Designing a minibinder against 8-oxo-dGTP diphosphatase

The target is 8-oxo-dGTP diphosphatase, with this sequence: MCTKSSLLLVVACALLDQDNRVLLAERPQGKSLAGLWEFPGGKIEQGETPEASLIRELEEELGIYVQQNDLHPLTFASYSYETFHLLMPFYICRRYEGIPQGREGQNLQWVFISDFGQYSMPDADKPLVEVLKNFLL

The starting binder has this sequence: DNEFLEFLEALENYGEYGNPEEAIYFFLLLKFSEFDSSRALKREYRLFKEDNREYLGENPEVRKIAKDVYRDVLRKVKRRERRRAQQ

Folding the sequences together gives this model.
Amino acid sequence: MCTKSSLLLVVACALLDQDNRVLLAERPQGKSLAGLWEFPGGKIEQGETPEASLIRELEEELGIYVQQNDLHPLTFASYSYETFHLLMPFYICRRYEGIPQGREGQNLQWVFISDFGQYSMPDADKPLVEVLKNFLL
Amino acid sequence: DNEFLEFLEALENYGEYGNPEEAIYFFLLLKFSEFDSSRALKREYRLFKEDNREYLGENPEVRKIAKDVYRDVLRKVKRRERRRAQQ
Repeated sequence: MCTKSSLLLVVACALLDQDNRVLLAERPQGKSLAGLWEFPGGKIEQGETPEASLIRELEEELGIYVQQNDLHPLTFASYSYETFHLLMPFYICRRYEGIPQGREGQNLQWVFISDFGQYSMPDADKPLVEVLKNFLL
Repeated sequence: DNEFLEFLEALENYGEYGNPEEAIYFFLLLKFSEFDSSRALKREYRLFKEDNREYLGENPEVRKIAKDVYRDVLRKVKRRERRRAQQ
């Protein structure tokens, strides 16, 4: 049975380094939405908590290992597309094992929040930037 | 009856809130992620292409988005299947 509104659940993370730079990942050339820079994350799978989903996505996409206690909720994005709605819990993470690598072909950049205006980002991610900016500055 | 075409019509009538490719990407991510086996997902993608053949033929950029989302979701489904098989 189709519903009038369906809910898309994704999770994302601001990975911070010791200088409070934020890791952004650029969608690779040859894929849809190429050139957009986004926070690491992905779809919450059935049966997963947001934290478990984020831990899995960070390992798959970046090759890093994060513990649940090092994921700190900051905010969420809530974005309507008329026939469906996107809800995106958003976390801060300062502690992780490994060095992030773009394991799915994405380019990575550590970016000061003050420089985010130089990067094209998905519309759904933009409200997260304002909250993150207030948190860091 | 065709959820994708209904979505596209709603998107057009909704106005220009930003990147329509992003909206299409998320819609397809939502729909293809409903399937928890690679067999079911492959069947759904085949039906999706059949049901929307004319539109996708006229809109290669949308066809590419659908292919990319399908491949991404398929990769995730296959990883999940492997994890379950190894337990």

Every structure and binding outcome here is a computed prediction, and none comes from a measurement.

Round 1. The binder changes Y to F at position 17, E to V at 22 and L to A at 30. Y17 has no stable contact, E22 lies against target P122 and D123 and hydrogen-bonds to the backbone of D123 and A124, and L30 rests on target L8 and F84. With these mutations, the binder is predicted to hold the target far less firmly, so the starting design remains the incumbent, our best so far. No reliable bound arrangement emerges. Valine cannot make glutamate's side-chain hydrogen bonds and alanine covers less surface than leucine, so either loss could be responsible.

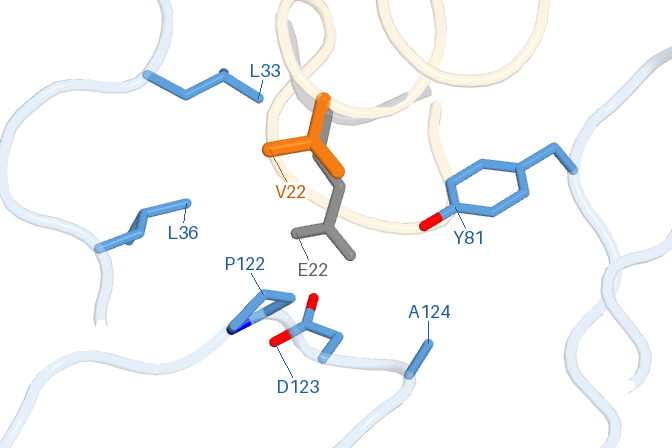
E to V at binder position 22 near target Y81, P122, D123 and A124, with the old side chain gray, the new one orange and target residues blue. The close-ups each come from a single predicted structure, whose polar contacts are dashed; the text goes by what most predictions agree on, which may be fewer bonds.

Round 2. In helix 4, the binder changes K to H at position 76 and R to Q at 80. K76 forms salt bridges with target E57, E60 and E104, and R80 with target E45. Predicted affinity, with the incumbent as reference, decreases sharply, and the pair is dropped. The variant cannot be placed with confidence. Glutamine is neutral and histidine mostly so, which probably leaves this acidic surface short of positive partners.

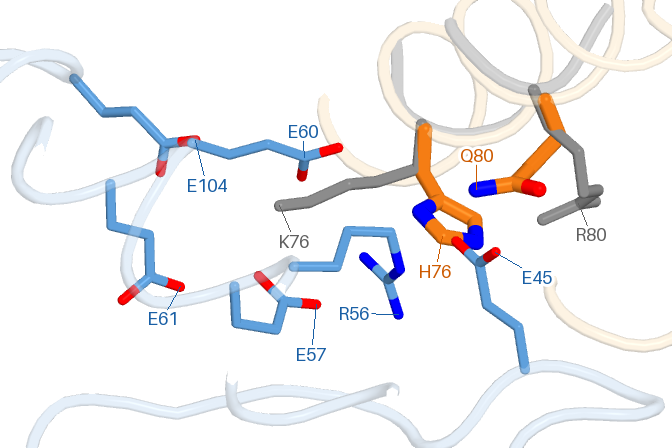
K to H at 76 and R to Q at 80, overlaid on the earlier pose near target E45, E57, E60 and E104.

Round 3. The mutations are N to D at position 19 and F to M at 26. N19, in a loop, hydrogen-bonds through its backbone to target D123, while F26, in helix 2, sits against target L8, Y81, F84 and L86. Carrying both, the binder is expected to bind far worse than the incumbent, which stays. There is no trustworthy pose to inspect. An aspartate beside target D123 could be repelled, and methionine gives up an aromatic ring, but this round cannot separate the two effects.

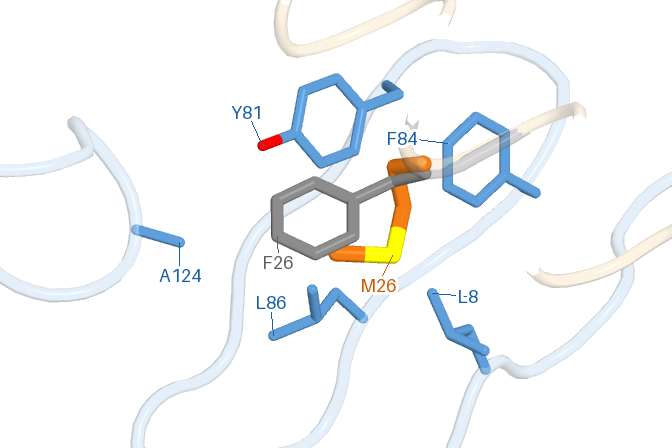
F to M at 26, overlaid on the earlier pose among target L8, Y81, F84 and L86.

Round 4. Next come Y to N at position 14 and L to K at 30. Y14, in helix 1, leans on target E82, and L30 on target L8 and F84. If we introduce these, we see tighter predicted binding, and the variant becomes the incumbent. N14 now hydrogen-bonds to target E82. K30 keeps leucine's contacts and adds target S6 and L7, although binder L29 loses touch with target L8. Lysine's long hydrocarbon stem can plausibly cover a nonpolar patch while its charged tip stays near polar groups. Either mutation may supply the gain.

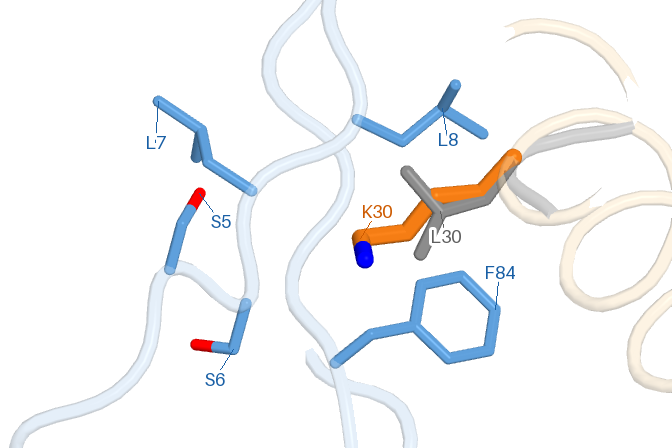
L to K at 30, beside target S6, L7, L8 and F84.

Round 5. The binder changes A to L at position 10 and F to M at 26. A10 touches target E82, and F26 fills the patch formed by target L8, Y81, F84 and L86. This variant's predicted affinity rises above the incumbent's, so both mutations are carried forward. L10 and M26 keep the same partners. Binder F7 gains target E82 and T83, and binder E22 gains a hydrogen bond to target Y81, while binder I65 leaves target S32. A larger leucine and a flexible methionine may let the helices settle more closely. Since methionine is acceptable here, suspicion in round 3 shifts toward D19, though the surrounding sequence differs.

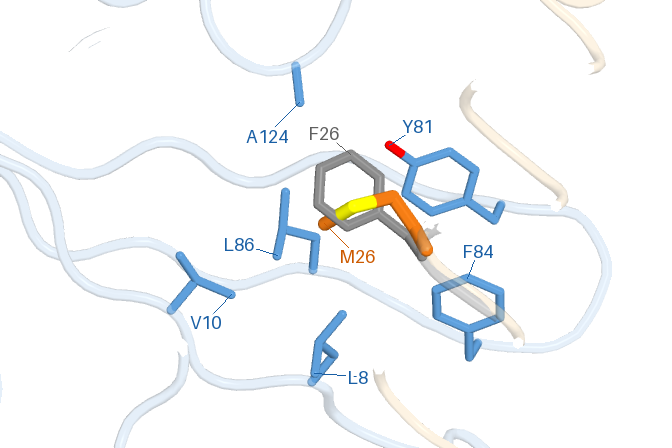
F to M at 26, among target L8, Y81, F84 and L86.

Round 6. In helix 2, the mutations are E to M at position 21 and S to Q at 33. E21 only grazes target L33, and binder S33 rests against target K43. With this pair, the modelled binder holds the target less firmly, and the incumbent stands. M21 remains peripheral, and Q33 adds a backbone hydrogen bond to target K43. Binder I65 regains target S32, but E22 loses its bond to target Y81 and M26 loses target L8. The helix may be shifting, so that new contacts come at the expense of more useful ones.

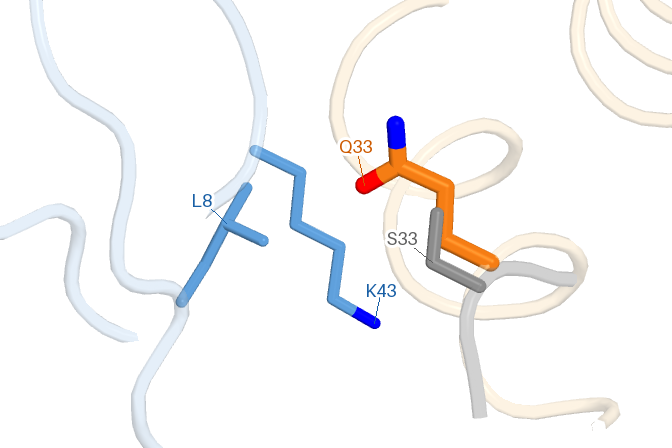
S to Q at 33, near target L8 and K43.

Round 7. The binder changes K to N at position 64 and R to N at 79. K64 hydrogen-bonds to the backbone of target G30, and R79 forms salt bridges with target E60 and E104. Computed affinity is roughly maintained, and the incumbent is retained. N64 merely brushes target S32, and N79 hardly reaches target E60. The lost interactions appear dispensable, perhaps because other basic residues on helix 4 still serve the acidic patch. A salt bridge in a model need not contribute much.

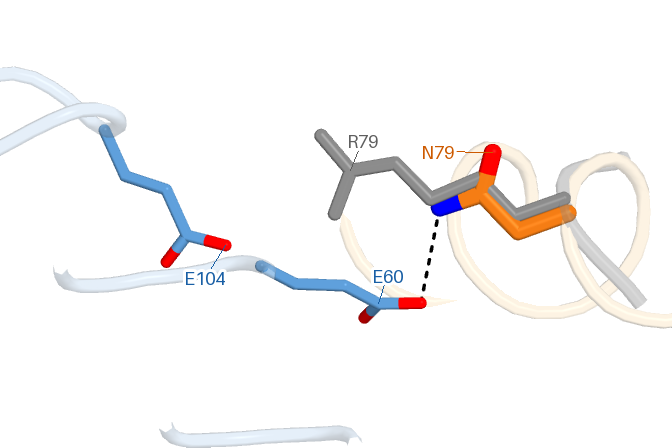
R to N at 79, near target E60 and E104.

Round 8. The mutations are L to N at position 10, Y to W at 25 and M to I at 26. L10 touches target E82. Y25 lies along target R27, S32 and L33, hydrogen-bonding to R27, and M26 contacts target L8, Y81, F84 and L86. Carrying all three, the binder is predicted to bind worse than the incumbent and is set aside. N10 still touches target E82, but W25 loses the hydrogen bond and target S32, and I26 reaches only target Y81 and F84. The contacts that F7 and E22 gained in round 5 also vanish. Tyrosine's hydroxyl and methionine's reach may both matter.

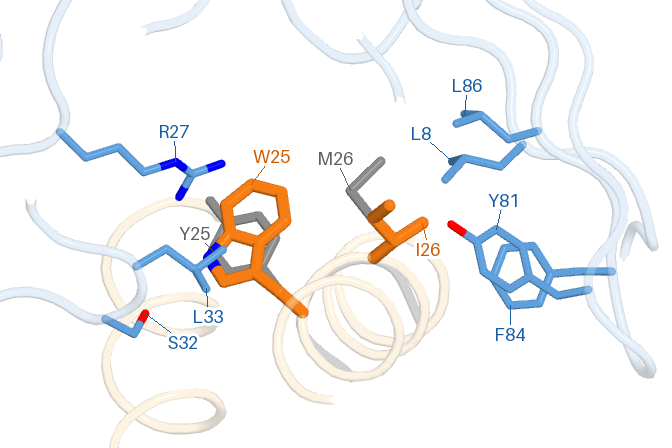
Y to W at 25 and M to I at 26, near target L8, R27, L33, Y81 and F84.

Round 9. The binder changes K to A at position 30 and K to V at 31. K30 hydrogen-bonds to target S6 and lies on target L8 and F84, whereas K31 has no lasting partner. If we introduce these, the prediction is looser binding, so neither is kept. A30 touches only target L8, and V31 picks up target C2. Binder E22 and M26 lose target Y81 and L8, respectively. Alanine at 30 also featured in round 1, suggesting that this position needs length, although it never changes alone.

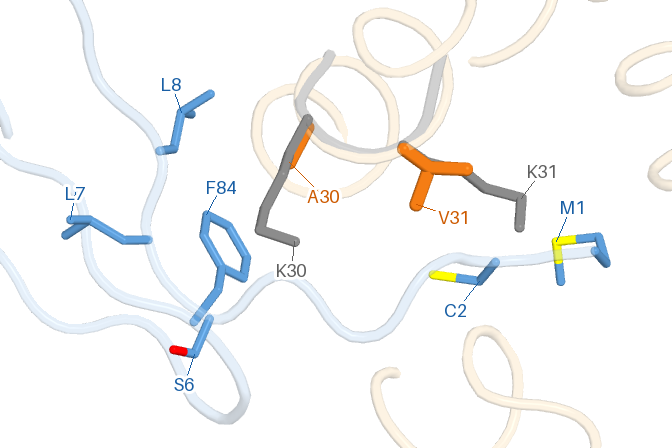
K to A at 30 and K to V at 31, near target C2, S6, L8 and F84.

Round 10. Here the mutations are K to V at position 76 and R to A at 79. K76 pairs with target E57, E60 and E61, and R79 with target E60 and E104. The variant's predicted affinity sinks far below that of the incumbent, which remains. No dependable complex is obtained. Losing the charge at 79 was tolerated in round 7, so K76 is the likelier cause, though removing two neighbouring charges may be what matters.

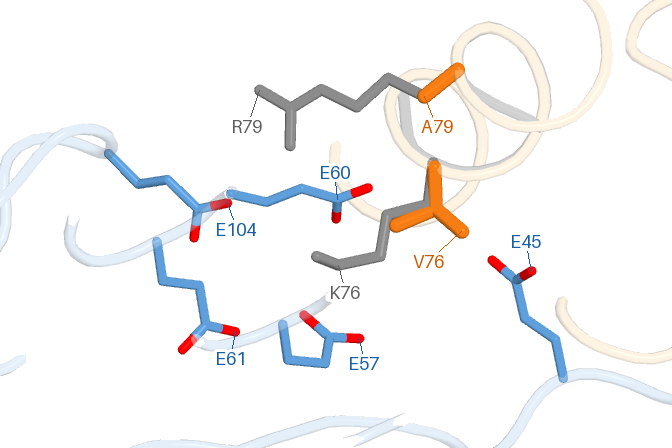
K to V at 76 and R to A at 79, overlaid on the earlier pose near target E57, E60, E61 and E104.

Round 11. The binder changes F to Y at position 27, D to E at 68 and D to P at 72. F27 rests on target F84, D68 hydrogen-bonds to target S32, and D72 forms a salt bridge with target K31. With these, the binder is expected to hold the target far less firmly, and they are discarded. Y27 and E68 preserve the old contacts, but P72 has no steady partner. Binder R79 and R83 also lose their bridges to target E104 and E45, respectively. Proline lacks the backbone hydrogen that a helix needs, so distortion of helix 4 is a plausible explanation.

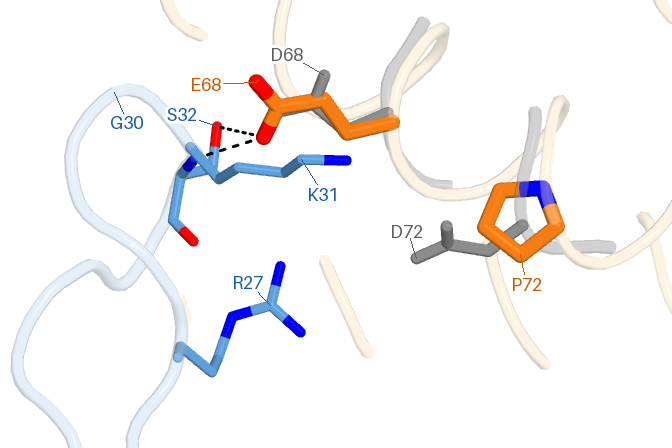
D to E at 68 and D to P at 72, near target G30, K31 and S32.

Round 12. The mutations are E to D at position 22 and M to R at 26. E22 hydrogen-bonds to target Y81 and the backbone of target D123 and A124, while M26 occupies the nonpolar patch around target F84. Predicted affinity decreases relative to the incumbent, which is unchanged. D22, one carbon shorter, loses those hydrogen bonds and only skims the surface. R26 keeps methionine's contacts and adds a salt bridge to target D125. That bridge probably cannot repay the lost bonds, the cost of placing a charge among nonpolar groups, or both.

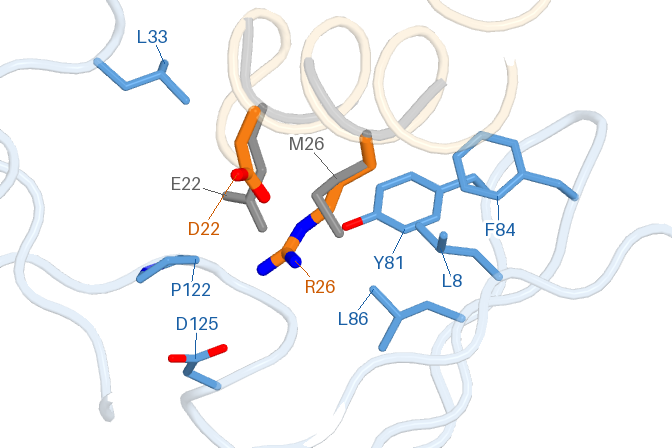
E to D at 22 and M to R at 26, near target Y81, F84, P122 and D125.

Round 13. The binder changes F to K at position 7 and A to Y at 23. F7 covers target E82, T83 and F84, and A23 sits against target Y81. Carrying this pair, the binder is computed to bind far worse than the incumbent, and we keep neither mutation. K7 retains only target T83. Y23 still touches target Y81 and adds a hydrogen bond to target T83, but binder L10 and M26 lose target E82 and L8, respectively. The missing ring at 7 or the added bulk at 23 could be loosening the fit.

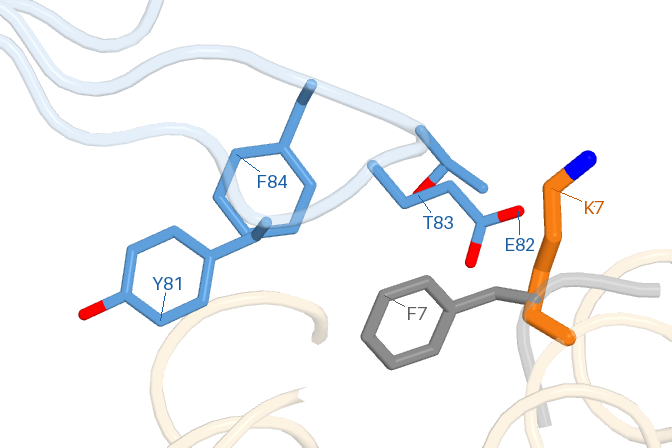
F to K at 7, near target Y81, E82, T83 and F84.

Round 14. The mutations are E to A at position 22 and Y to K at 25. E22 bonds to target Y81, D123 and A124, and Y25 bonds to target R27 while touching S32 and L33. If we introduce both, we see much looser predicted binding, so the incumbent stays. The bound position is too uncertain to read contacts from. Alanine cannot replace glutamate's hydrogen bonds, and lysine would bring a positive charge close to target R27, so both are reasonable suspects.

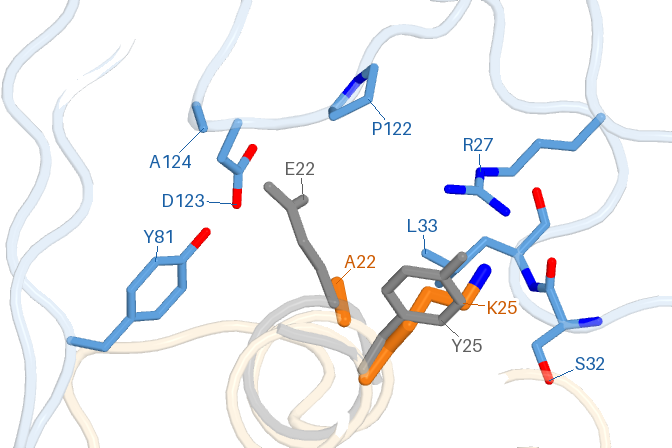
E to A at 22 and Y to K at 25, overlaid on the earlier pose near target R27, L33, Y81 and D123.

Round 15. The binder changes Y to K at position 17, L to F at 29 and N to H at 59. Y17 just brushes target E82, and neither L29 nor N59 has a stable contact. This variant's predicted affinity rises above the incumbent's, and it takes over with all three mutations. K17 and H59 make no steady contact, but F29 reaches target L8 and K43. Binder E3 gains a salt bridge to target K4, while M26 gives up target L8 and L86. The larger ring at 29 probably fills unused space, although its contribution is not isolated.

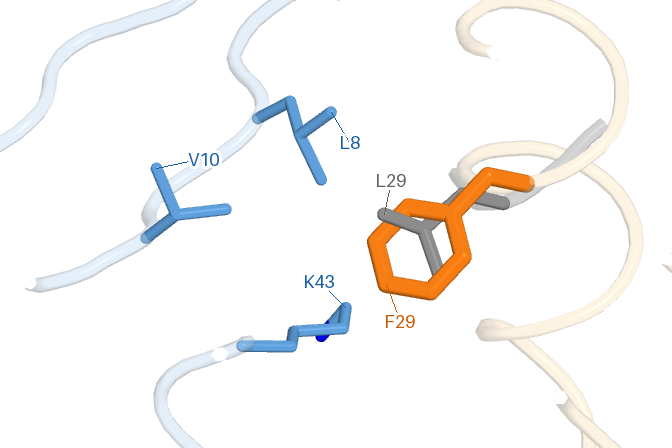
L to F at 29, near target L8, V10 and K43.

Round 16. The mutations are K to H at position 76 and R to Q at 83. K76 now pairs with target E57, and R83 with target E45 and E60, despite lying near target R56. With both, the binder is predicted to hold the target far less firmly, and the incumbent is kept. No convincing pose results. As in rounds 2 and 10, K76 is lost along with an arginine, which suggests that this face depends on positive charge.

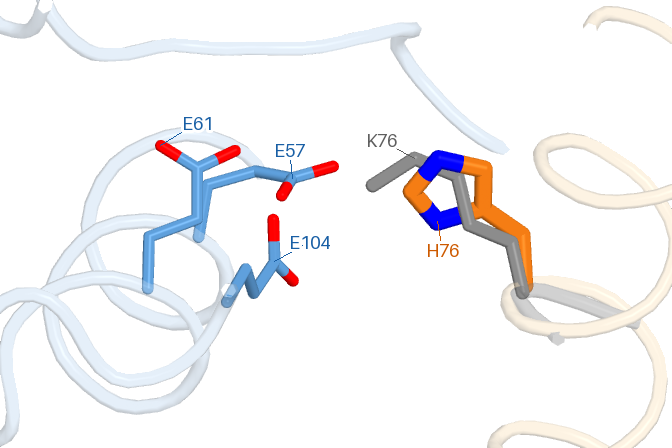
K to H at 76, overlaid on the earlier pose near target E57, E61 and E104.

Round 17. The binder changes L to F at position 11, F to W at 29 and S to G at 33. L11 touches target E82, F29 touches target L8 and K43, and S33 also meets K43. Expected affinity decreases against the incumbent, so these are not adopted. F11 keeps its contact, W29 adds target V10, and G33 makes a backbone hydrogen bond to target K43. However, binder F7 and M26 both lose target F84, and the bridge from binder E3 to target K4 disappears. Bulkier rings may displace the helices, and glycine may destabilize helix 2.

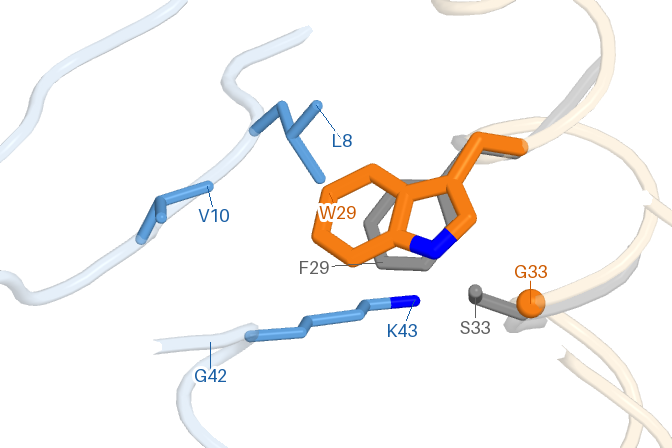
F to W at 29 and S to G at 33, near target L8, V10, G42 and K43.

The best design overall comes from round 15 and is predicted to bind far better than the start, with a confidently modelled interface. It carries L10, N14, K17, M26, F29, K30 and H59, and has this sequence: DNEFLEFLELLENNGEKGNPEEAIYMFLFKKFSEFDSSRALKREYRLFKEDNREYLGEHPEVRKIAKDVYRDVLRKVKRRERRRAQQ

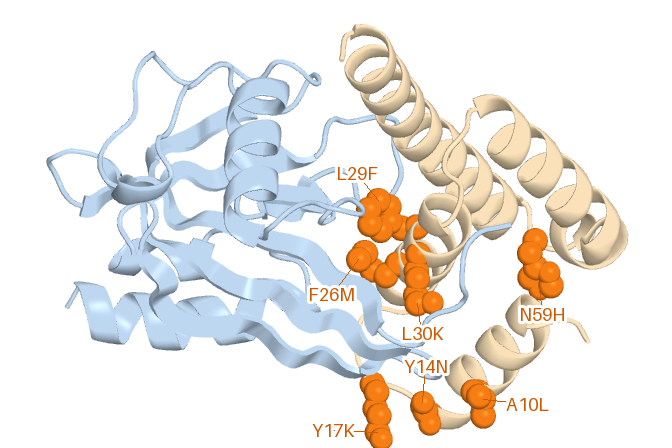
The whole final complex, with the target pale blue, the binder pale orange and side chains that differ from the start as orange spheres.

The predictions favor a binder that covers target L8, Y81 and F84 with nonpolar surface: rings at binder positions 7, 27 and 29, a small alanine at 23, a flexible methionine at 26 and a long lysine at 30. Around that patch, they favor glutamate at 22 to reach target Y81 and the backbone of D123 and A124, tyrosine at 25 for target R27, and leucine at 10 and asparagine at 14 against target E82. On helix 4, they favor positive side chains at 76, 80 and 83 facing target E45, E57 and E60, with D68 and D72 meeting target S32 and K31. Binder K64 and R79 appear more negotiable.

The predictions argue against shortening binder residues 22 or 30, removing K76 together with a nearby arginine, placing an acid at 19, or putting proline in helix 4. Extra bulk or a new bond is not favored when it comes at the cost of established packing. Because the mutations always come in groups, each of these single-position preferences remains an inference.